# Designing a minibinder for a UspA domain-containing protein

The target is a UspA domain-containing protein from Enterobacteriaceae.

Target sequence: MYKNILVPVDVFEIGLADKALSHAQFLAQSSAGKIHLVHVNPLFSPALTRGFISDARKMEDYLVKNSQEKLAELVRKSGLTEGDVEIHVRSGFVE

Starting binder sequence: MSKEEEKELEKYIDAVEKKLKKAIEAIVANSKLSKREKKLLKKLENFLREILKEILKKKKPKEPIAFIFGDYIFEIAEEDN

Computed backbone of the complex, before any changes:
């Protein structure tokens, strides 16, 4: 029985999540569990954002909002109940 | 939340984070993953503790966590079974 089901998603290739979401839906129905969709957006490195910090922060905020909207759309299109899914967006450097 | 409960939750998160990292490593080692899939998993690996704290909302669960990627399904718990 699973009350928490963790599913990583790449919002730029939503189709990669199809199999995982199918498994997650099955497990969640069997256990009344919560599905946690997780996406990590890029951050701009301090070296690359020197002199453009304000614009980099605006872009990061836009990417978070855009990712949240894309994940919400995925939930609706997949027939998932909003109460059964939580969306988690983080921003971070790769490496 | 008491200090004892915080300690137990932190121990739980430490154990589960370690097992999630092992699950990610196993997926990467045993799969033909695209560059995008590898990047997704490596990004996630760096934020597991943050994500766990948000998901668990300061409560140690009684049930295991399911971690699902593609056709991989991992059962993640404080103790190995």

All structures and effects on binding described here come from computational prediction, not from laboratory measurement.

## The binder's second helix and first strand

The first design carries E54K in helix 2 of the binder. E54 rests against target H88, hydrogen-bonds to it, and forms a salt bridge with target R90. The predicted effect of E54K on binding, judged against the parent sequence, is neutral. Lysine still lies against H88, but loses both polar interactions and brings a positive charge near R90. Those interactions appear dispensable here, or are offset by new contacts elsewhere. The parent sequence keeps E54.

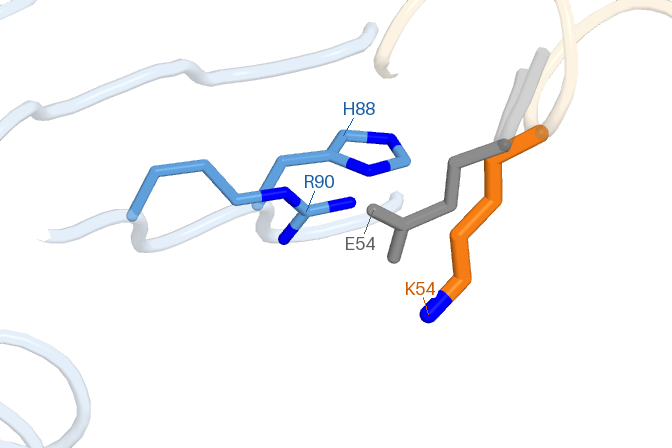
E54K beside target H88 and R90, with the old side chain gray, the new one orange and target residues blue. Here and below, any dashes link polar atoms that lie close in one sampled model; the discussion ignores those that don't recur across predictions.

A66V falls in strand 1, where A66 touches target Y2 and I5 and makes backbone hydrogen bonds with target N4 and L6. Judged against the parent sequence, A66V confers essentially no change in predicted binding. Valine preserves the strand pairing and the I5 contact while trading Y2 for target K3 and L27. The extra bulk seems to rearrange contacts without a net gain, and alanine stays.

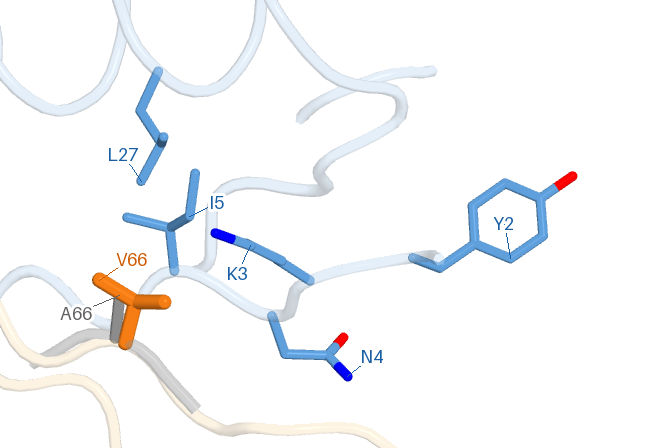
A66V with target Y2, K3, N4, I5 and L27.

Back in helix 2, K43L replaces a lysine that leans on target V40 and V94. For binding to the target, K43L is predicted to be beneficial. Leucine keeps V40 and now meets target P42 and G92. This patch is largely nonpolar, so a branched hydrocarbon probably suits it better than a flexible chain ending in a charge. K43L becomes part of the parent sequence.

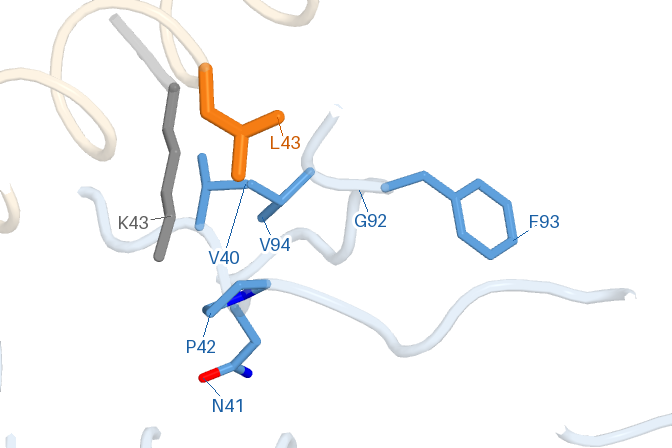
K43L with target V40, N41, P42, G92, F93 and V94.

The next design is F47E/A66V. F47 covers target V40, R90, S91 and G92, while A66 sits against target Y2 and I5. The modelled effect of the pair on binding is neutral. E47 retains V40 and G92 and forms a salt bridge with R90, and V66 exchanges Y2 for target L27. Either both mutations matter little or their effects cancel. Neither is retained.

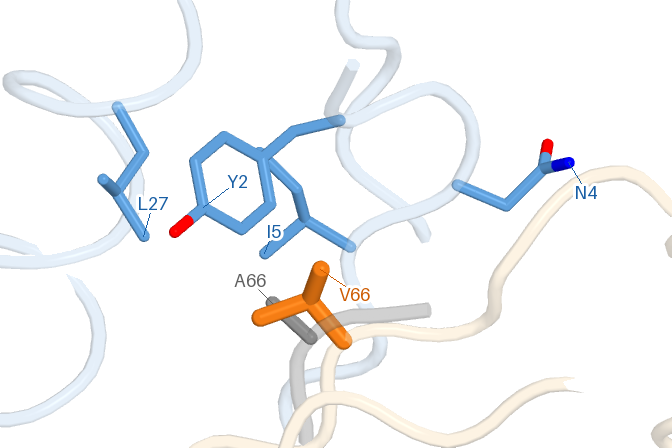
A66V, from F47E/A66V, with target Y2, N4, I5 and L27.

A66V now appears alone on the parent sequence containing L43, again replacing the alanine next to target Y2 and I5. Judged against that sequence, A66V confers diminished predicted binding. Valine keeps the backbone hydrogen bonds and touches target K3 and I5, but binder L20 loses target L6 and L43 loses target G92. Similar losses accompanied the neutral double mutant, so the contacts do not settle the cause. The comparison does suggest that F47E compensated for valine there. A66 remains.

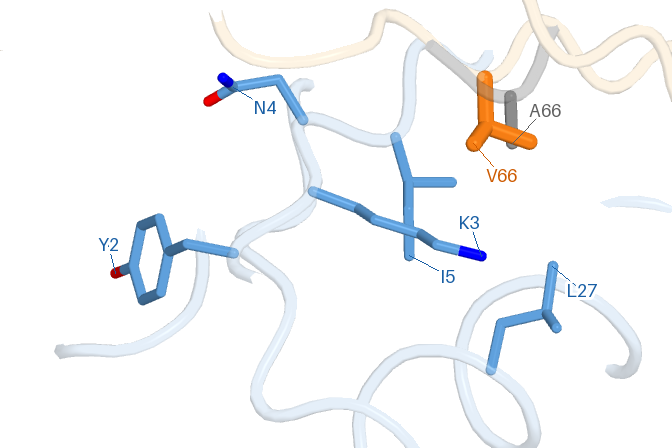
A66V with target Y2, K3, N4, I5 and L27.

## Around the target's R90 and P8

F47E/F69R replaces two aromatic residues: F47, over target V40 and R90 through G92, and F69, against target P8 and L16. For predicted binding, the pair is beneficial. E47 touches V40 and makes the salt bridge with R90, while R69 keeps P8 but leaves L16. Glutamate plausibly fits because its methylene groups can lie on valine while its carboxylate pairs with arginine. Neither mutation is tested alone, so the credit is shared, and both enter the parent sequence.

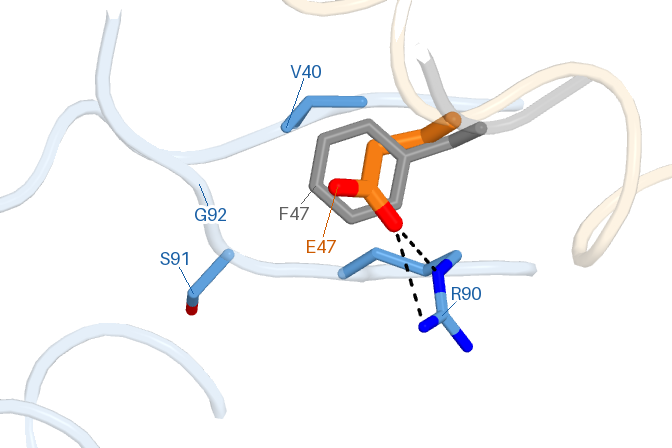
F47E, from F47E/F69R, with target V40, R90, S91 and G92.

F67M/R69L changes two residues in strand 1. F67 lies on target L6 and P8, and R69 also touches P8. The predicted effect on binding, judged against the updated parent sequence, is a large reduction. M67 and L69 reach those same partners, yet binder L20 loses target L6 and binder R36 loses its salt bridge with target E13. Removing the rigid ring or the charge may change how the binder seats, though local contacts do not explain the size of the drop. The pair is discarded.

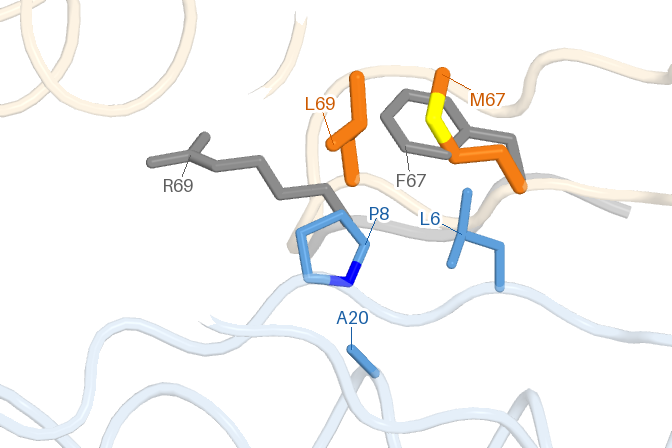
F67M/R69L with target L6, P8 and A20.

In E50R/E63L, the original E50 rests on target R90, and E63, in a loop, touches target M1 and K3. Judged against the parent sequence, the pair confers greatly diminished binding in the model. R50 places a positive charge beside R90, and L63 only grazes its former partners. Charge repulsion and a looser hold on the target's N-terminus are both plausible causes. Both glutamates stay.

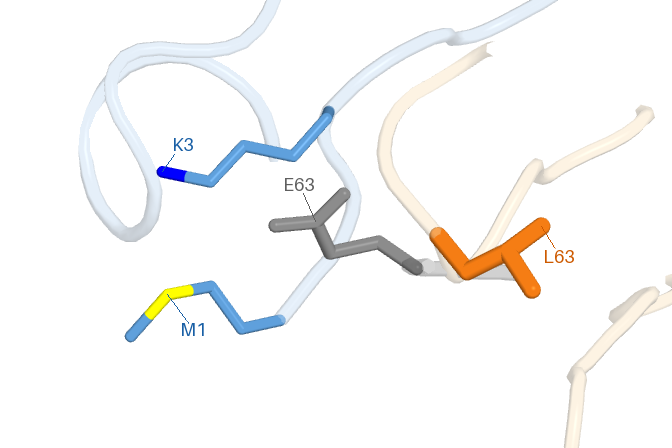
E63L, from E50R/E63L, with target M1 and K3.

## Helix 2 and the binder's loops

R36F/N46M alters two positions in helix 2. R36 forms salt bridges with target D10 and E13 and lies against target F12, whereas N46 just brushes target F93. For binding to the target, the pair is predicted to be detrimental. F36 contacts F12 and target P42 but cannot pair with the acidic residues, and M46 remains marginal. The lost salt bridges are a likely cause, although N46M may contribute. The parent sequence is unchanged.

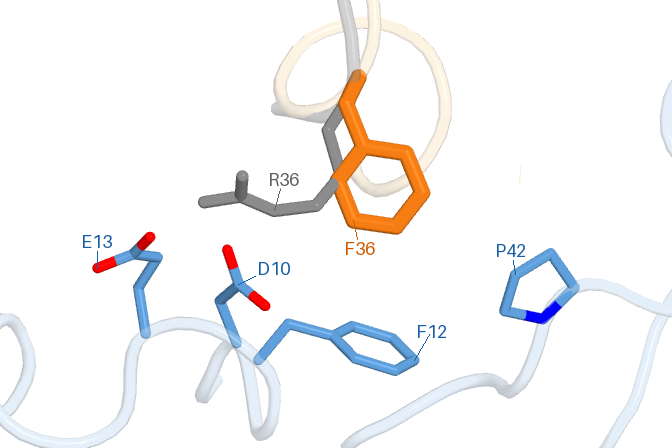
R36F, from R36F/N46M, with target D10, F12, E13 and P42.

L44W enlarges a binder residue that sits on target P8. Its computed effect on binding is a large reduction. Tryptophan touches target L6, P8, V38 and V40 and even hydrogen-bonds to the V38 backbone. Elsewhere, however, binder L20 separates from target L6 and binder R36 from target E13. The bulky ring probably shifts the helices out of position, so more contacts at one residue need not mean a better interface. Leucine is kept.

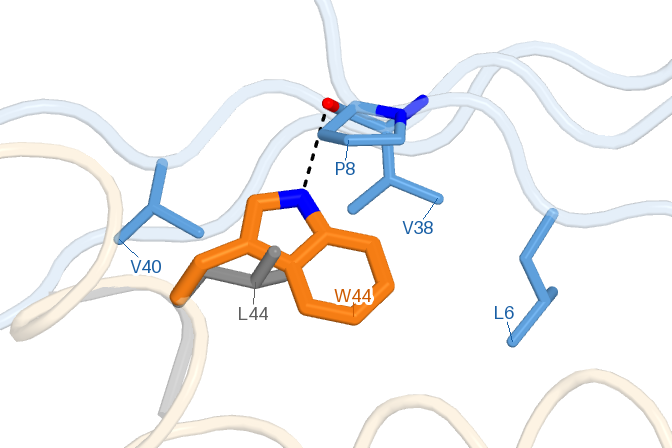
L44W with target L6, P8, V38 and V40.

I51L/G70S combines a helix mutation with one in the loop after strand 1. I51 contacts target V38 and R90, and G70 lightly touches target K19, A20 and H23. Judged against the parent sequence, the pair confers much weaker predicted binding. L51 keeps V38 but exchanges R90 for target H88, while S70 makes no consistent contact. The altered branching at 51 could matter, as could the loss of glycine's compactness and backbone freedom. Neither mutation is adopted.

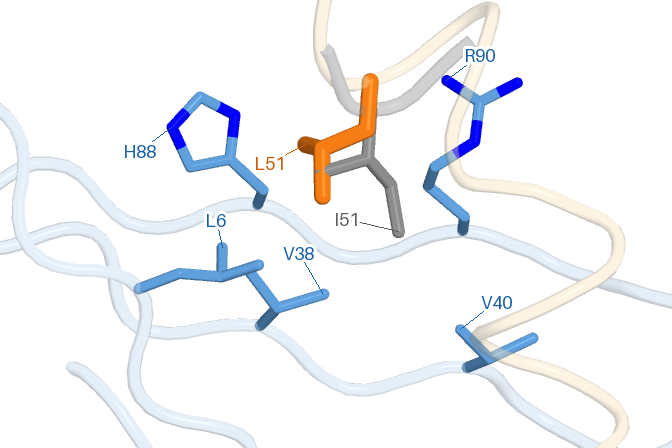
I51L, from I51L/G70S, with target L6, V38, V40, H88 and R90.

R36I/P64R replaces the arginine paired with target D10 and E13, together with a loop proline resting on target Y2. For modelled binding, the pair is strongly detrimental. I36 has no stable partner on the target. R64 touches target M1 and Y2 and hydrogen-bonds to Y2 and the backbone of target K3. These gains apparently cannot make up for the missing salt bridges, and removing proline may also loosen the loop. R36 and P64 remain.

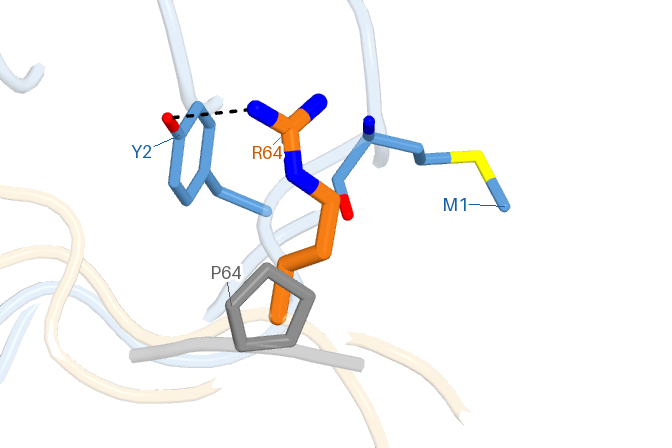
P64R, from R36I/P64R, with target M1 and Y2.

## The rim of the interface and the target's helix

In A15S/E63Q, A15 of helix 1 has no regular contact with the target, while E63 touches target M1 and K3. The predicted effect on binding, judged against the parent sequence, is neutral. S15 also stays clear of the target, and Q63 preserves both contacts. Position 63 therefore seems not to require a negative charge when a polar side chain of similar shape takes its place. The parent sequence stands.

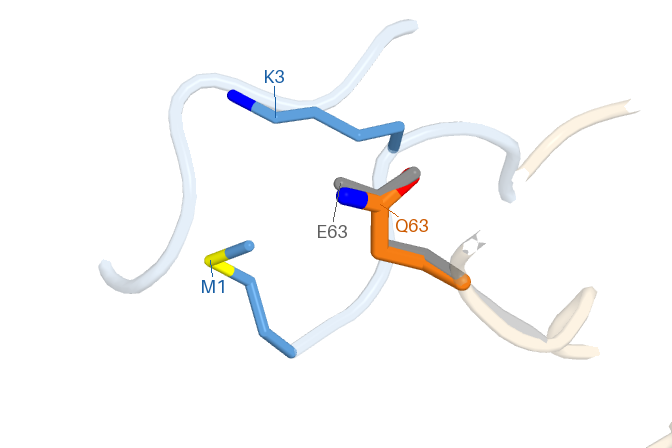
E63Q, from A15S/E63Q, with target M1 and K3.

R36E/I68M reverses the charge facing target D10 and E13 and replaces I68, which nestles among target I5, A20, H23 and A24. Judged against the parent sequence, the pair confers sharply diminished predicted binding. E36 makes no lasting contact, as expected of an acid facing other acids. M68 keeps the backbone hydrogen bond with target L6 but trades A20 for target L27. Every design lacking R36 fares worse, which suggests that the arginine matters, though each also carries a second mutation. This pair is dropped.

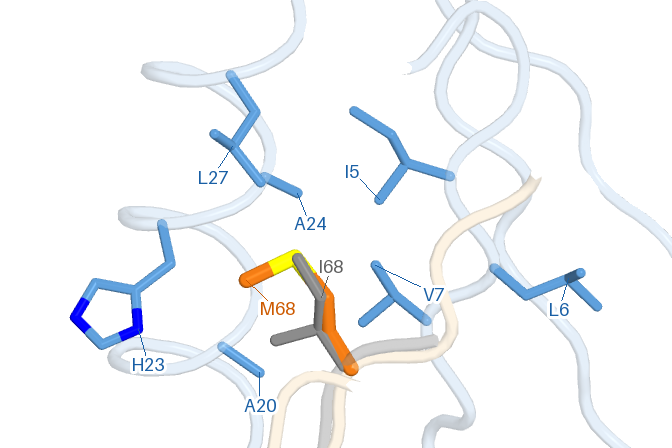
I68M, from R36E/I68M, with target I5, L6, V7, A20, H23, A24 and L27.

G70I puts a branched side chain where glycine skims target K19, A20 and H23. For binding to the target, G70I is predicted to be highly detrimental. The model cannot place this binder reliably, so no new contacts can be assigned. Together with the design containing G70S, this suggests that the loop needs glycine's small size or flexibility. G70 is retained.

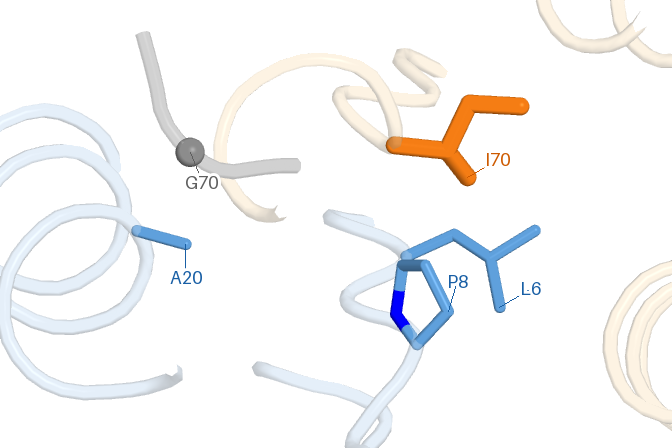
G70I laid onto the parent sequence's pose, with target L6, P8 and A20.

E50N shortens and neutralizes the binder residue resting on target R90. Its predicted effect on binding is neutral. Asparagine still touches R90, so a negative charge seems unnecessary at 50, perhaps because binder E47 and E54 already pair with that arginine. The parent sequence keeps E50.

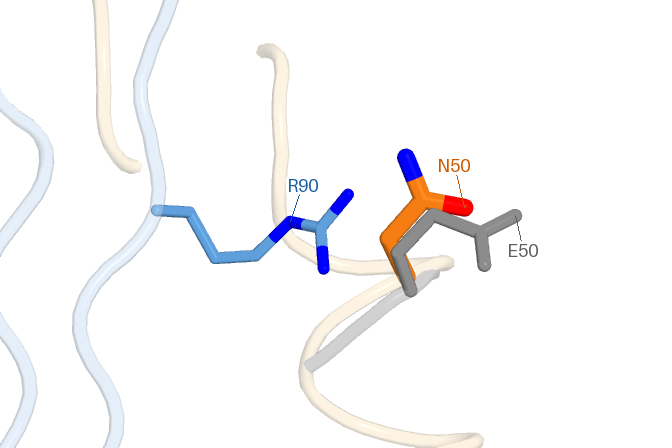
E50N beside target R90.

## What the target wants from a binder

The best design overall carries K43L/F47E/F69R. It is predicted to bind far better than the starting sequence, and its interface is modelled with confidence.

Final binder sequence: MSKEEEKELEKYIDAVEKKLKKAIEAIVANSKLSKREKKLLKLLENELREILKEILKKKKPKEPIAFIRGDYIFEIAEEDN

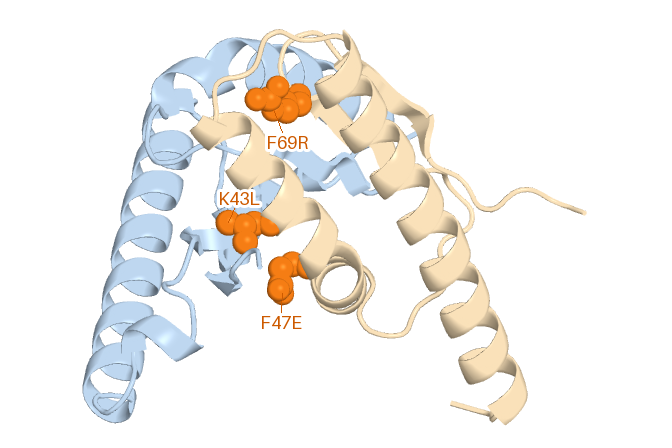
The final complex, with the target pale blue, the binder pale orange and side chains that differ from the start as orange spheres.

The predictions favor a binder strand that pairs with target N4 and L6 through the backbones of A66 and I68. They favor a small alanine at 66, hydrophobic F67 over target L6 and P8, I68 against the target's helix, and glycine at 70. R69 beside target P8 is supported only in combination with E47.

Along helix 2, they favor medium-sized aliphatic residues on the nonpolar surface: L43 at target V40 and P42, L44 at target P8, and I51 at target V38. L43 is the only gain traced to a single mutation. Complementary charges flank this surface, with binder R36 facing target D10 and E13, and binder E47 facing target R90. Binder positions 50, 54 and 63 tolerate asparagine, lysine and glutamine, respectively.

The clearest changes to avoid are tryptophan at 44 and isoleucine at 70, and valine at 66 offers no predicted benefit. On the less direct evidence of paired mutations, the predictions also disfavor removing R36, placing arginine at 50 or leucine at 63, and replacing F67 and R69 together.